# Tuning a nanobody against a DUF3795 domain-containing protein

The target was a DUF3795 domain-containing protein from Candidatus Bathyarchaeota archaeon.

Target sequence: MADMDHSLLAPCGILCTLCVAYQGYTMKGTQRKHKCTGCRDYNKNCAFLKRDCEKLKENLVDYCIECIDFPCENLMRIDKRYREKYETSLIENLCEIQKIGATQFIEKQLERYKCPNCRETICMHTVKCYNCGYQLQS

Starting nanobody, numbered sequentially rather than by an antibody scheme: QVQLQESGGGLVQAGGSLRLSCAASGTIDNIGEMGWYRQAPGKERELVAGIFNNIVTEYADSVKSRFTISRDNAKNTVYLQMNSLKPEDTAVYYCAAINRIRDNEEYWGQGTQVTVSS

In silico complex, binder last:
């Protein structure tokens, strides 16, 4: 298999290919004029971390788990929201990435979010497949 | 580049306690998770406890509330306090340092035997 693009694995432990903005939609289902290109590229309003964290802006760390302050208060706040709303822990993701590596982690994430109808990627935020319209029942 | 040396294993009666130590030496910058794994005869090696940055800890369900992992960064040493030991805890215990973010780095100690008699 060719080298996997790790640039879409965000510093916070979210795989950007699962994100509604990366897939080109809003939470309300409206198609965006400009798709998000990932948190590591240009992140004006996408995720708090690069906007609000100087260590990420200055590329002093690649992932939040590499920071001496891990887990910081901002990360813990967003982690709680993701656990409550999206059945995902950013902190657990980061620990897993460190243990098994980015490639294996991405493969597990893509398998978890594989659409059962068309096998494309389901959005983690809306639980909808935008390729075929399949909707996971909540 | 990193060498891990375990100590503290031995024979103990059920209900007793042991404290394992793992000293890290060598090029130890940004080691990542340090932790303890165990392997009983005929079984696969399993995670017992891990620690990230002295704050984030994880434990196998079978040892929760009985075992405590801690880390002394000044000594680059990780400890496993094992209380209320059971015969099922009998295994070779291995210290590991794992960081697969930068490189595929994985370091293991030689193991220390823990035997819990009933």
């Amino acid at each position: 298999m060719a080298d996997m693009d790790h640039s879409l694995l965000a510093p916070c432990g979210i795989l950007c290919t699962l994100c509604v903005a990366y897939q080109g939609y809003t939470m309300k289902g409206t198609q965006r004029k400009h798709k998000c290109t990932g948190c590591r590229d240009y992140n004006k309003n996408c995720a708090f971390l690069k906007r609000d964290c100087e260590k990420l802006k200055e590329n002093l760390v690649d992932y939040c788990i590499e920071c001496i302050d891990f887990p910081c208060e901002n990360l813990m706040r967003i982690d709680k929201r993701y656990r409550e709303k999206y059945e995902t822990s950013l902190i657990e993701n980061l620990c897993e990435i460190q243990k098994i590596g980015a490639t294996q982690f991405i493969e597990k994430q893509l398998e978890r979010y594989k659409c059962p109808n068309c096998r494309e990627t389901i959005c983690m935020h809306t639980v909808k497949c935008y390729n075929c319209g399949y909707q996971l029942q909540s | 580049q990193v060498q891990l040396q375990e100590s503290g294993g031995g024979l103990v009666q059920a209900g007793g306690s042991l404290r394992l130590s793992c000293a890290a030496s060598g090029t130890i910058d940004n080691i990542g998770e340090m932790g303890w794994y165990r392997q009983a005869p005929g079984k696969e090696r399993e995670l017992v406890a891990g620690i990230f940055n002295n704050i984030v800890t994880e434990y196998a369900d079978s040892v929760k509330s009985r075992f405590t992992i801690s880390r002394d960064n000044a000594k680059n040493t990780v400890y496993l306090q094992m209380n209320s030991l059971k015969p099922e805890d009998t295994a070779v215990y291995y210290c590991a340092a794992i960081n697969r973010i930068r490189d595929n780095e994985e370091y293991w100690g030689q193991g220390t035997q823990v035997t819990v008699s009933s």

Nothing here was measured; both the structures and the outcomes were computed predictions.

## G32->K and I101->T

Relative to the starting design, the first incumbent, G32->K with I101->T greatly weakened the predicted association. In CDR3, I101 had rested against target Y63, E66, I97 and Q98, while G32 in CDR1 only grazed target Q98. The variant could not be placed reliably. Smaller, more polar threonine may have suited that patch poorly, but neither change was isolated.

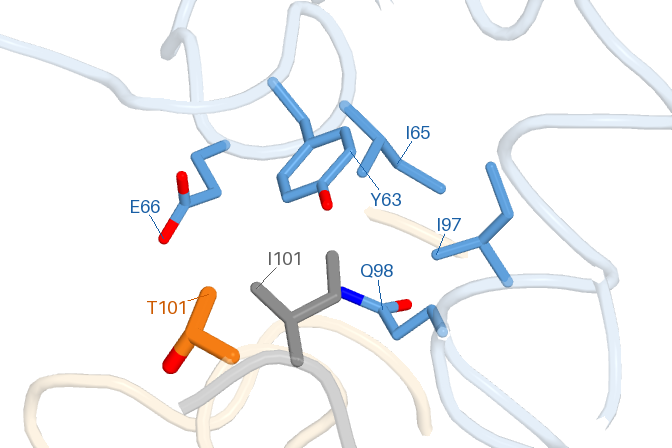
I101->T overlaid on the incumbent's pose, with the old side chain gray, the new one orange and target Y63, I65, E66, I97 and Q98 blue. Only one of the repeated predictions is pictured each time, with dashes for its possible hydrogen bonds; only those that persist from model to model count as bonds in the text.

## N30->Y and I98->Y

Judged against the incumbent, N30->Y with I98->Y conferred much poorer predicted binding. Binder N30 had only brushed target E66, and binder I98 had leaned on target K99. No dependable binding orientation emerged. The bulky rings may have been hard to accommodate, though either could have been responsible.

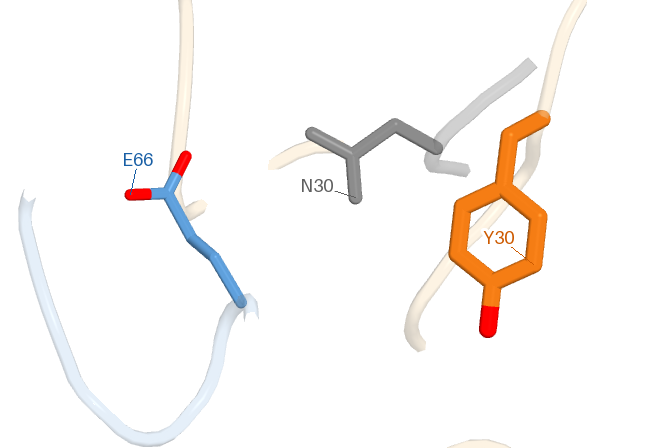
N30->Y beside target E66, superimposed on the incumbent's pose.

## I31->L and R100->K

Given I31->L and R100->K, the nanobody was predicted to bind better. Neither residue at binder position 31 made a lasting contact. In CDR3, K100 kept the backbone-to-backbone hydrogen bond with target Q98 and the packing against K99 and I100, but lacked arginine's hydrogen bond to the K99 backbone. Binder F52 gained contact with target K99. These small shifts did not reveal which change helped, and both went into the new incumbent.

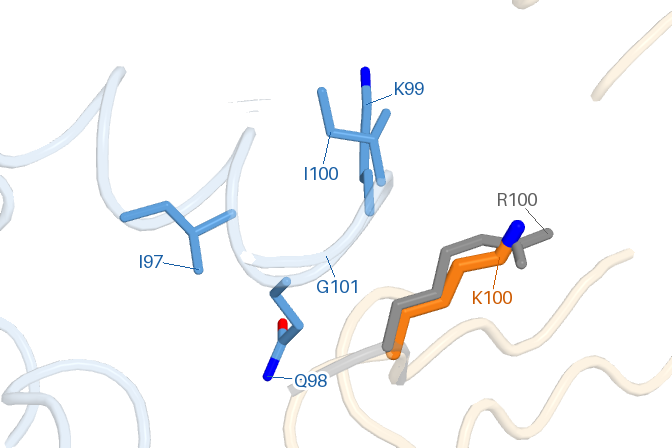
R100->K alongside target I97, Q98, K99, I100 and G101.

## F52->T and I98->V

With F52->T and I98->V, expected affinity sank far below the incumbent's. In CDR2, F52 had covered target I65, C95, Q98 and K99, and binder I98 had also met that lysine. Shrinking both side chains plausibly removed too much nonpolar surface, but there was no trustworthy complex to inspect.

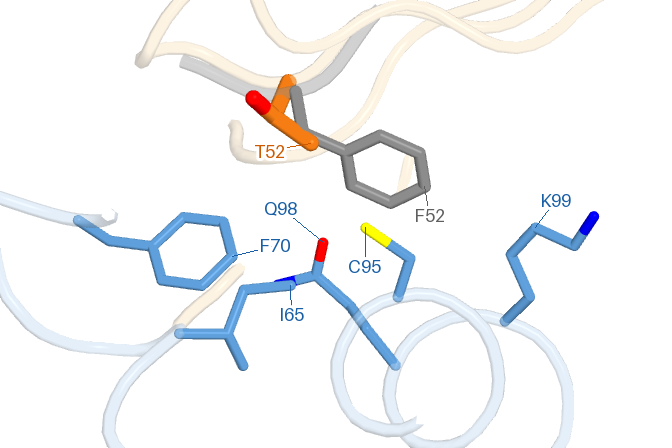
F52->T laid onto the incumbent's pose near target I65, F70, C95, Q98 and K99.

## N53->L and I55->L

Against the target, the variant with N53->L and I55->L was predicted to perform worse than the incumbent. Binder N53 had hydrogen-bonded to the backbone of target I68 and F70, which a leucine side chain cannot do, and binder I55 had touched target P71. Neither leucine held a steady contact. Binder N54 picked up target F70, but binder E33 lost its hold on Q98 and K99, and binder F52 lost K99, suggesting a disturbance that spread beyond CDR2.

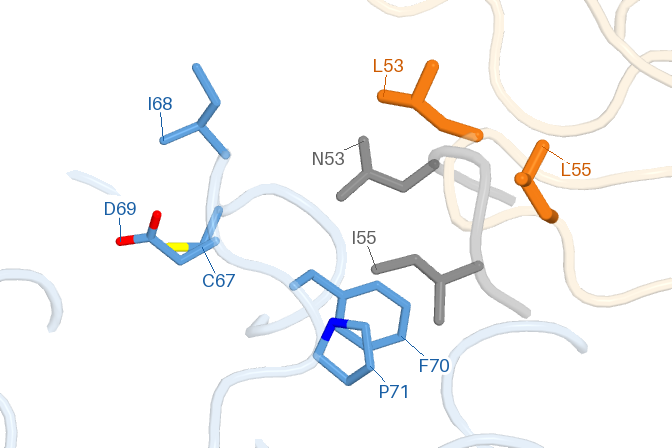
N53->L and I55->L beside the target stretch from C67 to P71.

## G32->S

Relative to the incumbent, G32->S alone sharply weakened the modelled association. The glycine had hardly touched target Q98, yet serine left the nanobody without a convincing placement, so direct contacts did not explain the loss. Glycine can adopt backbone angles that other residues resist, and CDR1 may have needed that freedom.

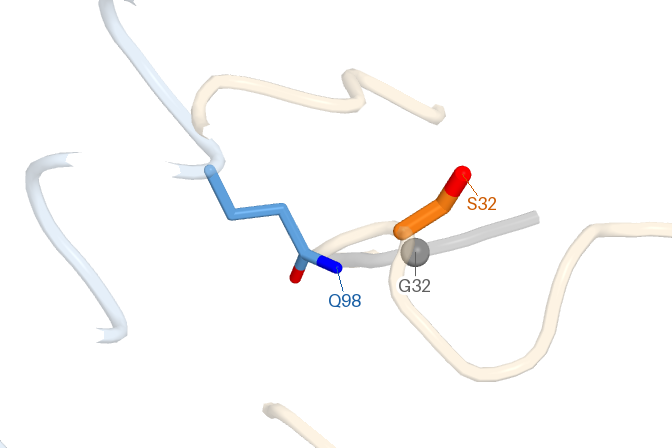
G32->S near target Q98, overlaid on the incumbent's pose.

## F52->S, I98->R, K100->D and R102->M

Judged against the incumbent, F52->S, I98->R, K100->D and R102->M together conferred greatly diminished predicted binding. No reliable complex remained. Serine removed the ring at binder position 52, and arginine put positive charge where binder I98 had met target K99. Aspartate shortened the side chain that had lain along target K99 and I100, while methionine could not replace binder R102's salt bridges to target D62 and E66. Any of these could have contributed.

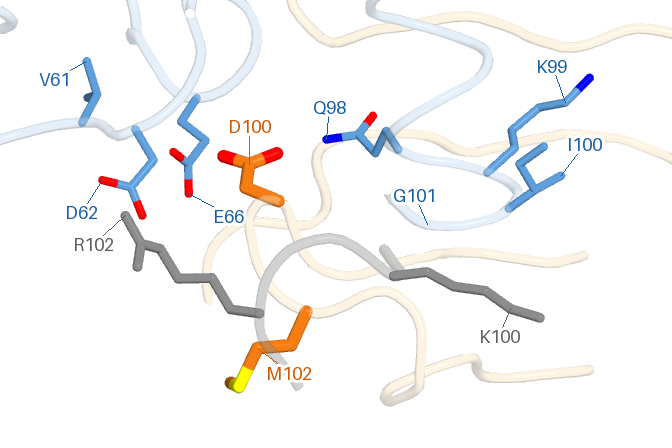
K100->D and R102->M on the incumbent's pose, with target D62, E66, Q98, K99 and I100.

## G32->A, I55->L, I98->T and I101->V

Given G32->A, I55->L, I98->T and I101->V, the nanobody was expected to bind far worse. The replaced isoleucines had contacted target P71, K99 and the patch around Y63, respectively, and the variant's position on the target was uncertain. After the serine result, losing G32 was a reasonable suspect, though this combination could not establish it.

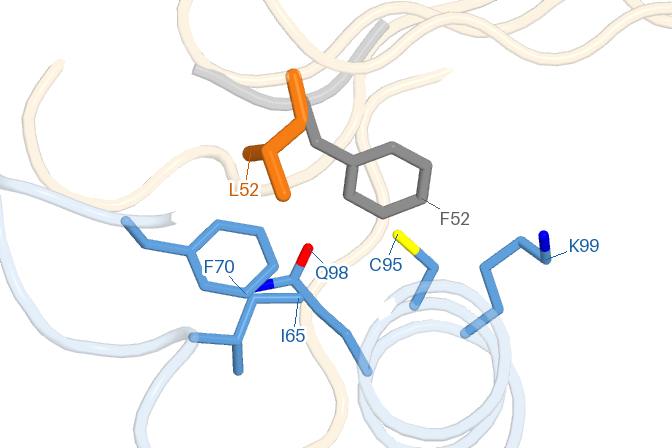
I101->V and I98->T superimposed on the incumbent's pose, near target Y63, E66, I97, Q98 and K99.

## F52->L

The F52->L variant's predicted affinity fell below the incumbent's. Leucine kept target I65 and reached F70, but gave up C95, Q98 and K99. A new salt bridge from binder E33 to target K99 did not make up the difference. Hydrophobicity alone seemed insufficient here; the broad, flat ring probably fitted against the target helix better than a branched chain.

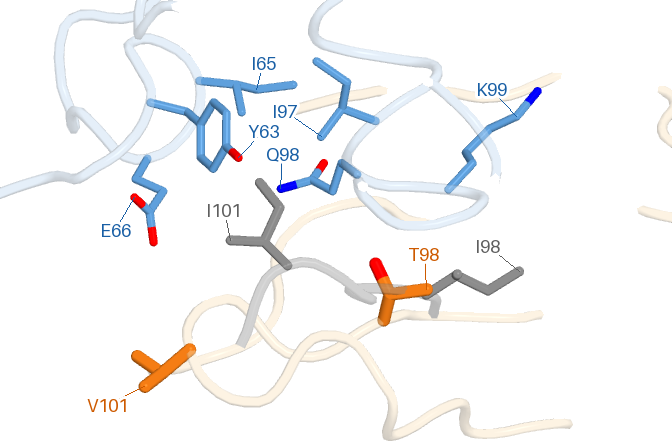
F52->L among target I65, F70, C95, Q98 and K99.

## E33->L

Against the target, the E33->L variant performed better than the incumbent in the predictions, and replaced it. Leucine retained both the backbone hydrogen bond to target Q98 and the packing against K99. Glutamate looks like a natural partner for lysine, but much of a lysine side chain is hydrocarbon, and leucine may have covered it without the cost of desolvating a charge.

Elsewhere, binder N53 traded its hydrogen bond to the target F70 backbone for bonds to the I65 backbone and Q98. Binder I55 lost target P71, and binder R102 lost its salt bridge to target D62.

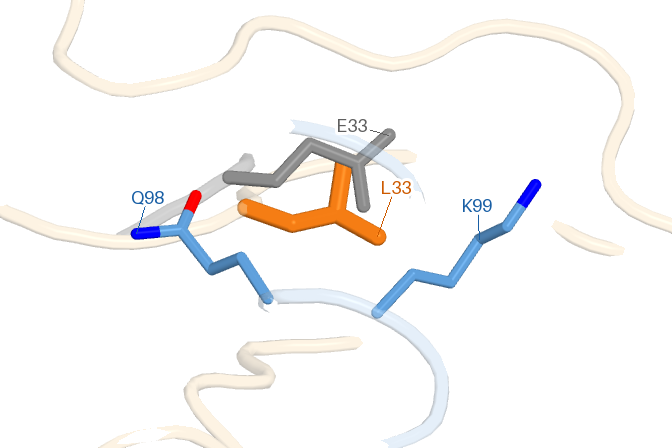
E33->L beside target Q98 and K99.

## L31->R, L33->M, M34->R and E105->Y

Relative to the incumbent, L31->R, L33->M, M34->R and E105->Y together strengthened the computed association, and all were carried forward. Binder L31 had only skimmed target E66 and Q98, whereas R31 hydrogen-bonded to the E66 backbone and used its own backbone to bond with Q98. M33 preserved leucine's contacts, and binder positions 34 and 105 had no stable contact before or after.

Binder N53 switched from target I65 and Q98 to the backbone of C67 and F70, and binder K100 added packing against Q98. R31 offered the most visible explanation, but it was never tested alone.

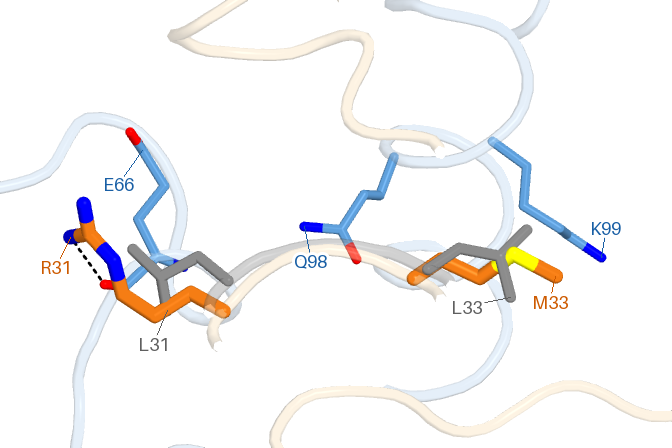
L33->M and L31->R with target E66, Q98 and K99.

## G32->E, F52->V, V56->P and N99->F

Judged against the incumbent, G32->E, F52->V, V56->P and N99->F conferred far weaker modelled binding. Binder position 52 moved from target C95 and K99 to I65 and F70, and proline lost V56's hydrophobic contacts with target F70, P71 and I91. Binder E32 still only grazed target Q98, and F99 packed against it as N99 had.

Binder M33 also lost its hydrogen bond to Q98, and K100 its packing there. Binder R31 exchanged its bond to the target E66 backbone for packing and a salt bridge, and N53 gained a bond to the target I68 backbone, evidently without compensating.

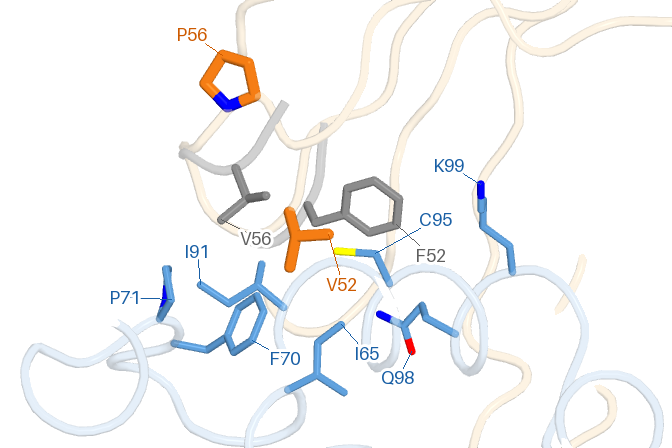
F52->V and V56->P near target I65, F70, P71, I91, C95 and K99.

## I101->V

Given I101->V, the nanobody was predicted to bind about the same, and the incumbent kept I101. Valine still reached target Y63, E66, I97 and Q98, although binder R102 lost the salt bridge to target D62 that the incumbent had regained. Isoleucine's extra carbon appeared dispensable, which made this change an unlikely sole cause of the earlier loss that included it.

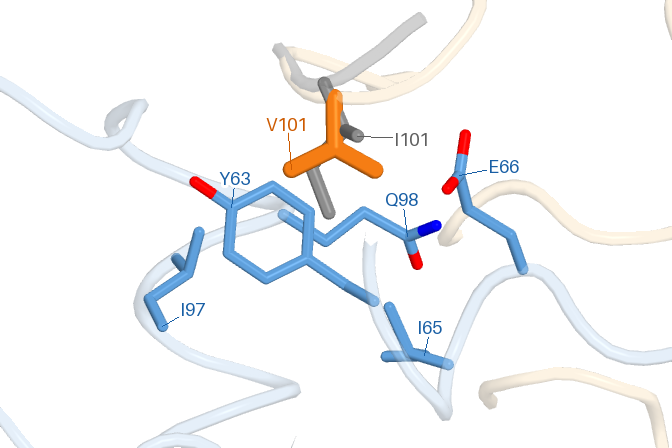
I101->V against target Y63, I65, E66, I97 and Q98.

## R31->Y, G32->S, V56->P and I98->V

With R31->Y, G32->S, V56->P and I98->V, computed affinity dropped far below the incumbent's. The variant found no well-defined placement. It lacked the arginine that had bonded to the target E66 backbone, and altered the residues facing target F70, P71, I91 and K99. G32->S had been very damaging alone in an earlier background and may have sufficed here too.

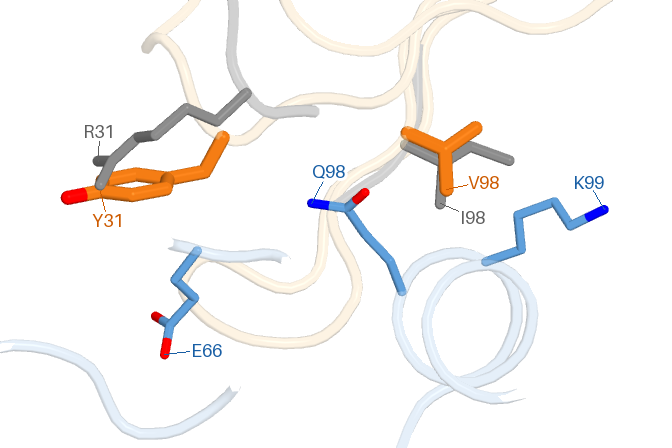
R31->Y and I98->V laid onto the incumbent's pose, with target E66, Q98 and K99.

## M33->I and V56->W

Against the target, the variant with M33->I and V56->W was predicted to perform far worse than the incumbent. I33 touched target Q98 and K99 but lost the backbone hydrogen bond to Q98, while W56 met the same target F70, P71 and I91 as valine. Binder N53 shifted its bond from the target F70 backbone to that of I65, and binder N99 lost Q98, although an unfavorable approach of binder E58 to target E96 disappeared. Isoleucine's branching near the backbone or tryptophan's bulk may have displaced the loops.

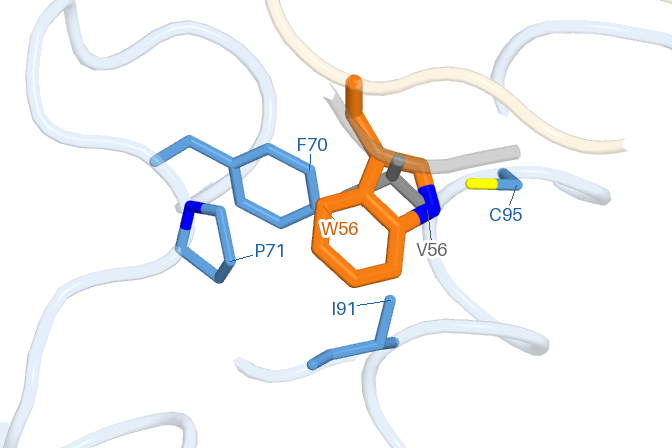
V56->W beside target F70, P71, I91 and C95.

## G32->F

Relative to the incumbent, G32->F weakened the predicted association. Like glycine, phenylalanine scarcely reached target Q98. Binder N99 and K100 stopped packing against Q98, while binder R31 and I101 gained packing against target E66 and I65, respectively. The loss was milder than with little serine, albeit in a different background, which pointed more toward loop conformation than simple crowding.

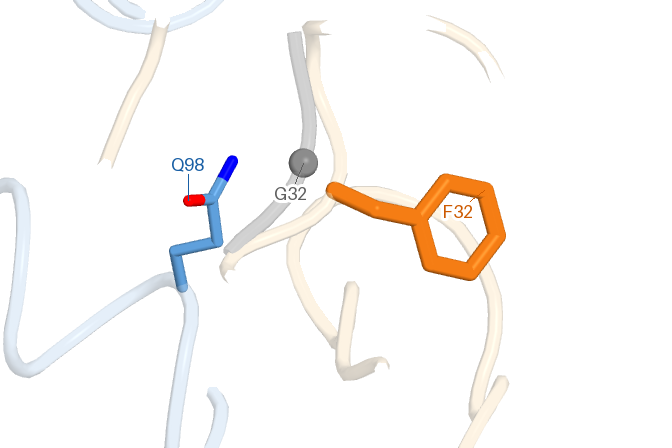
G32->F near target Q98.

## The final design and what the target favored

The best design was the incumbent established by L31->R, L33->M, M34->R and E105->Y. It differed from the start by I31->R, E33->M, M34->R, R100->K and E105->Y, and was predicted to bind far better, with a confidently modelled interface.

Final sequence: QVQLQESGGGLVQAGGSLRLSCAASGTIDNRGMRGWYRQAPGKERELVAGIFNNIVTEYADSVKSRFTISRDNAKNTVYLQMNSLKPEDTAVYYCAAINKIRDNYEYWGQGTQVTVSS

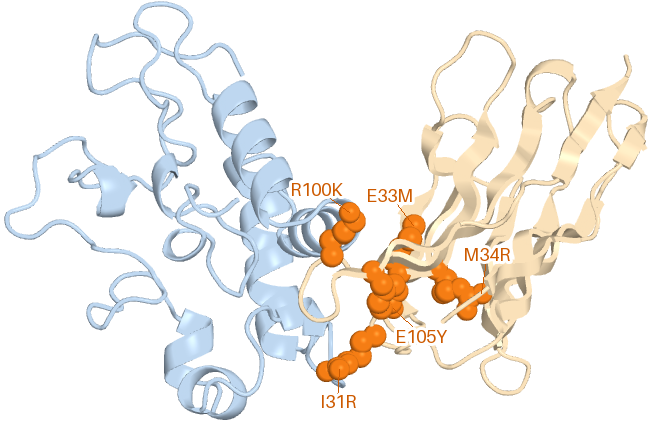
The whole final complex, with the target pale blue, the binder pale orange and side chains that differ from the start as orange spheres.

The predictions favored a binder gathered around target Q98 and K99. Binder R31, M33 and K100 held Q98 through backbone hydrogen bonds, with N99 packed alongside. Binder M33, F52 and I98 supplied nonpolar surface against target K99, while E58 paired with its charge. Leucine was preferred to glutamate at position 33, where methionine also fitted, and phenylalanine to leucine at 52.

Around that center, the favored design placed compact V56 on target F70, P71 and I91, and either isoleucine or valine at 101 on the patch around target Y63 and I97. Binder N53 and R31 offered hydrogen bonds to target backbone, and positively charged R102 met acidic target D62 and E66.

The clearest things to avoid were replacing binder G32, despite its minimal contact, and removing the ring of F52. The predictions also disfavored variants with leucine at 53, isoleucine at 33, proline or tryptophan at 56, or any tested replacement of I98, though those changes appeared only in combinations and their individual costs remained unknown.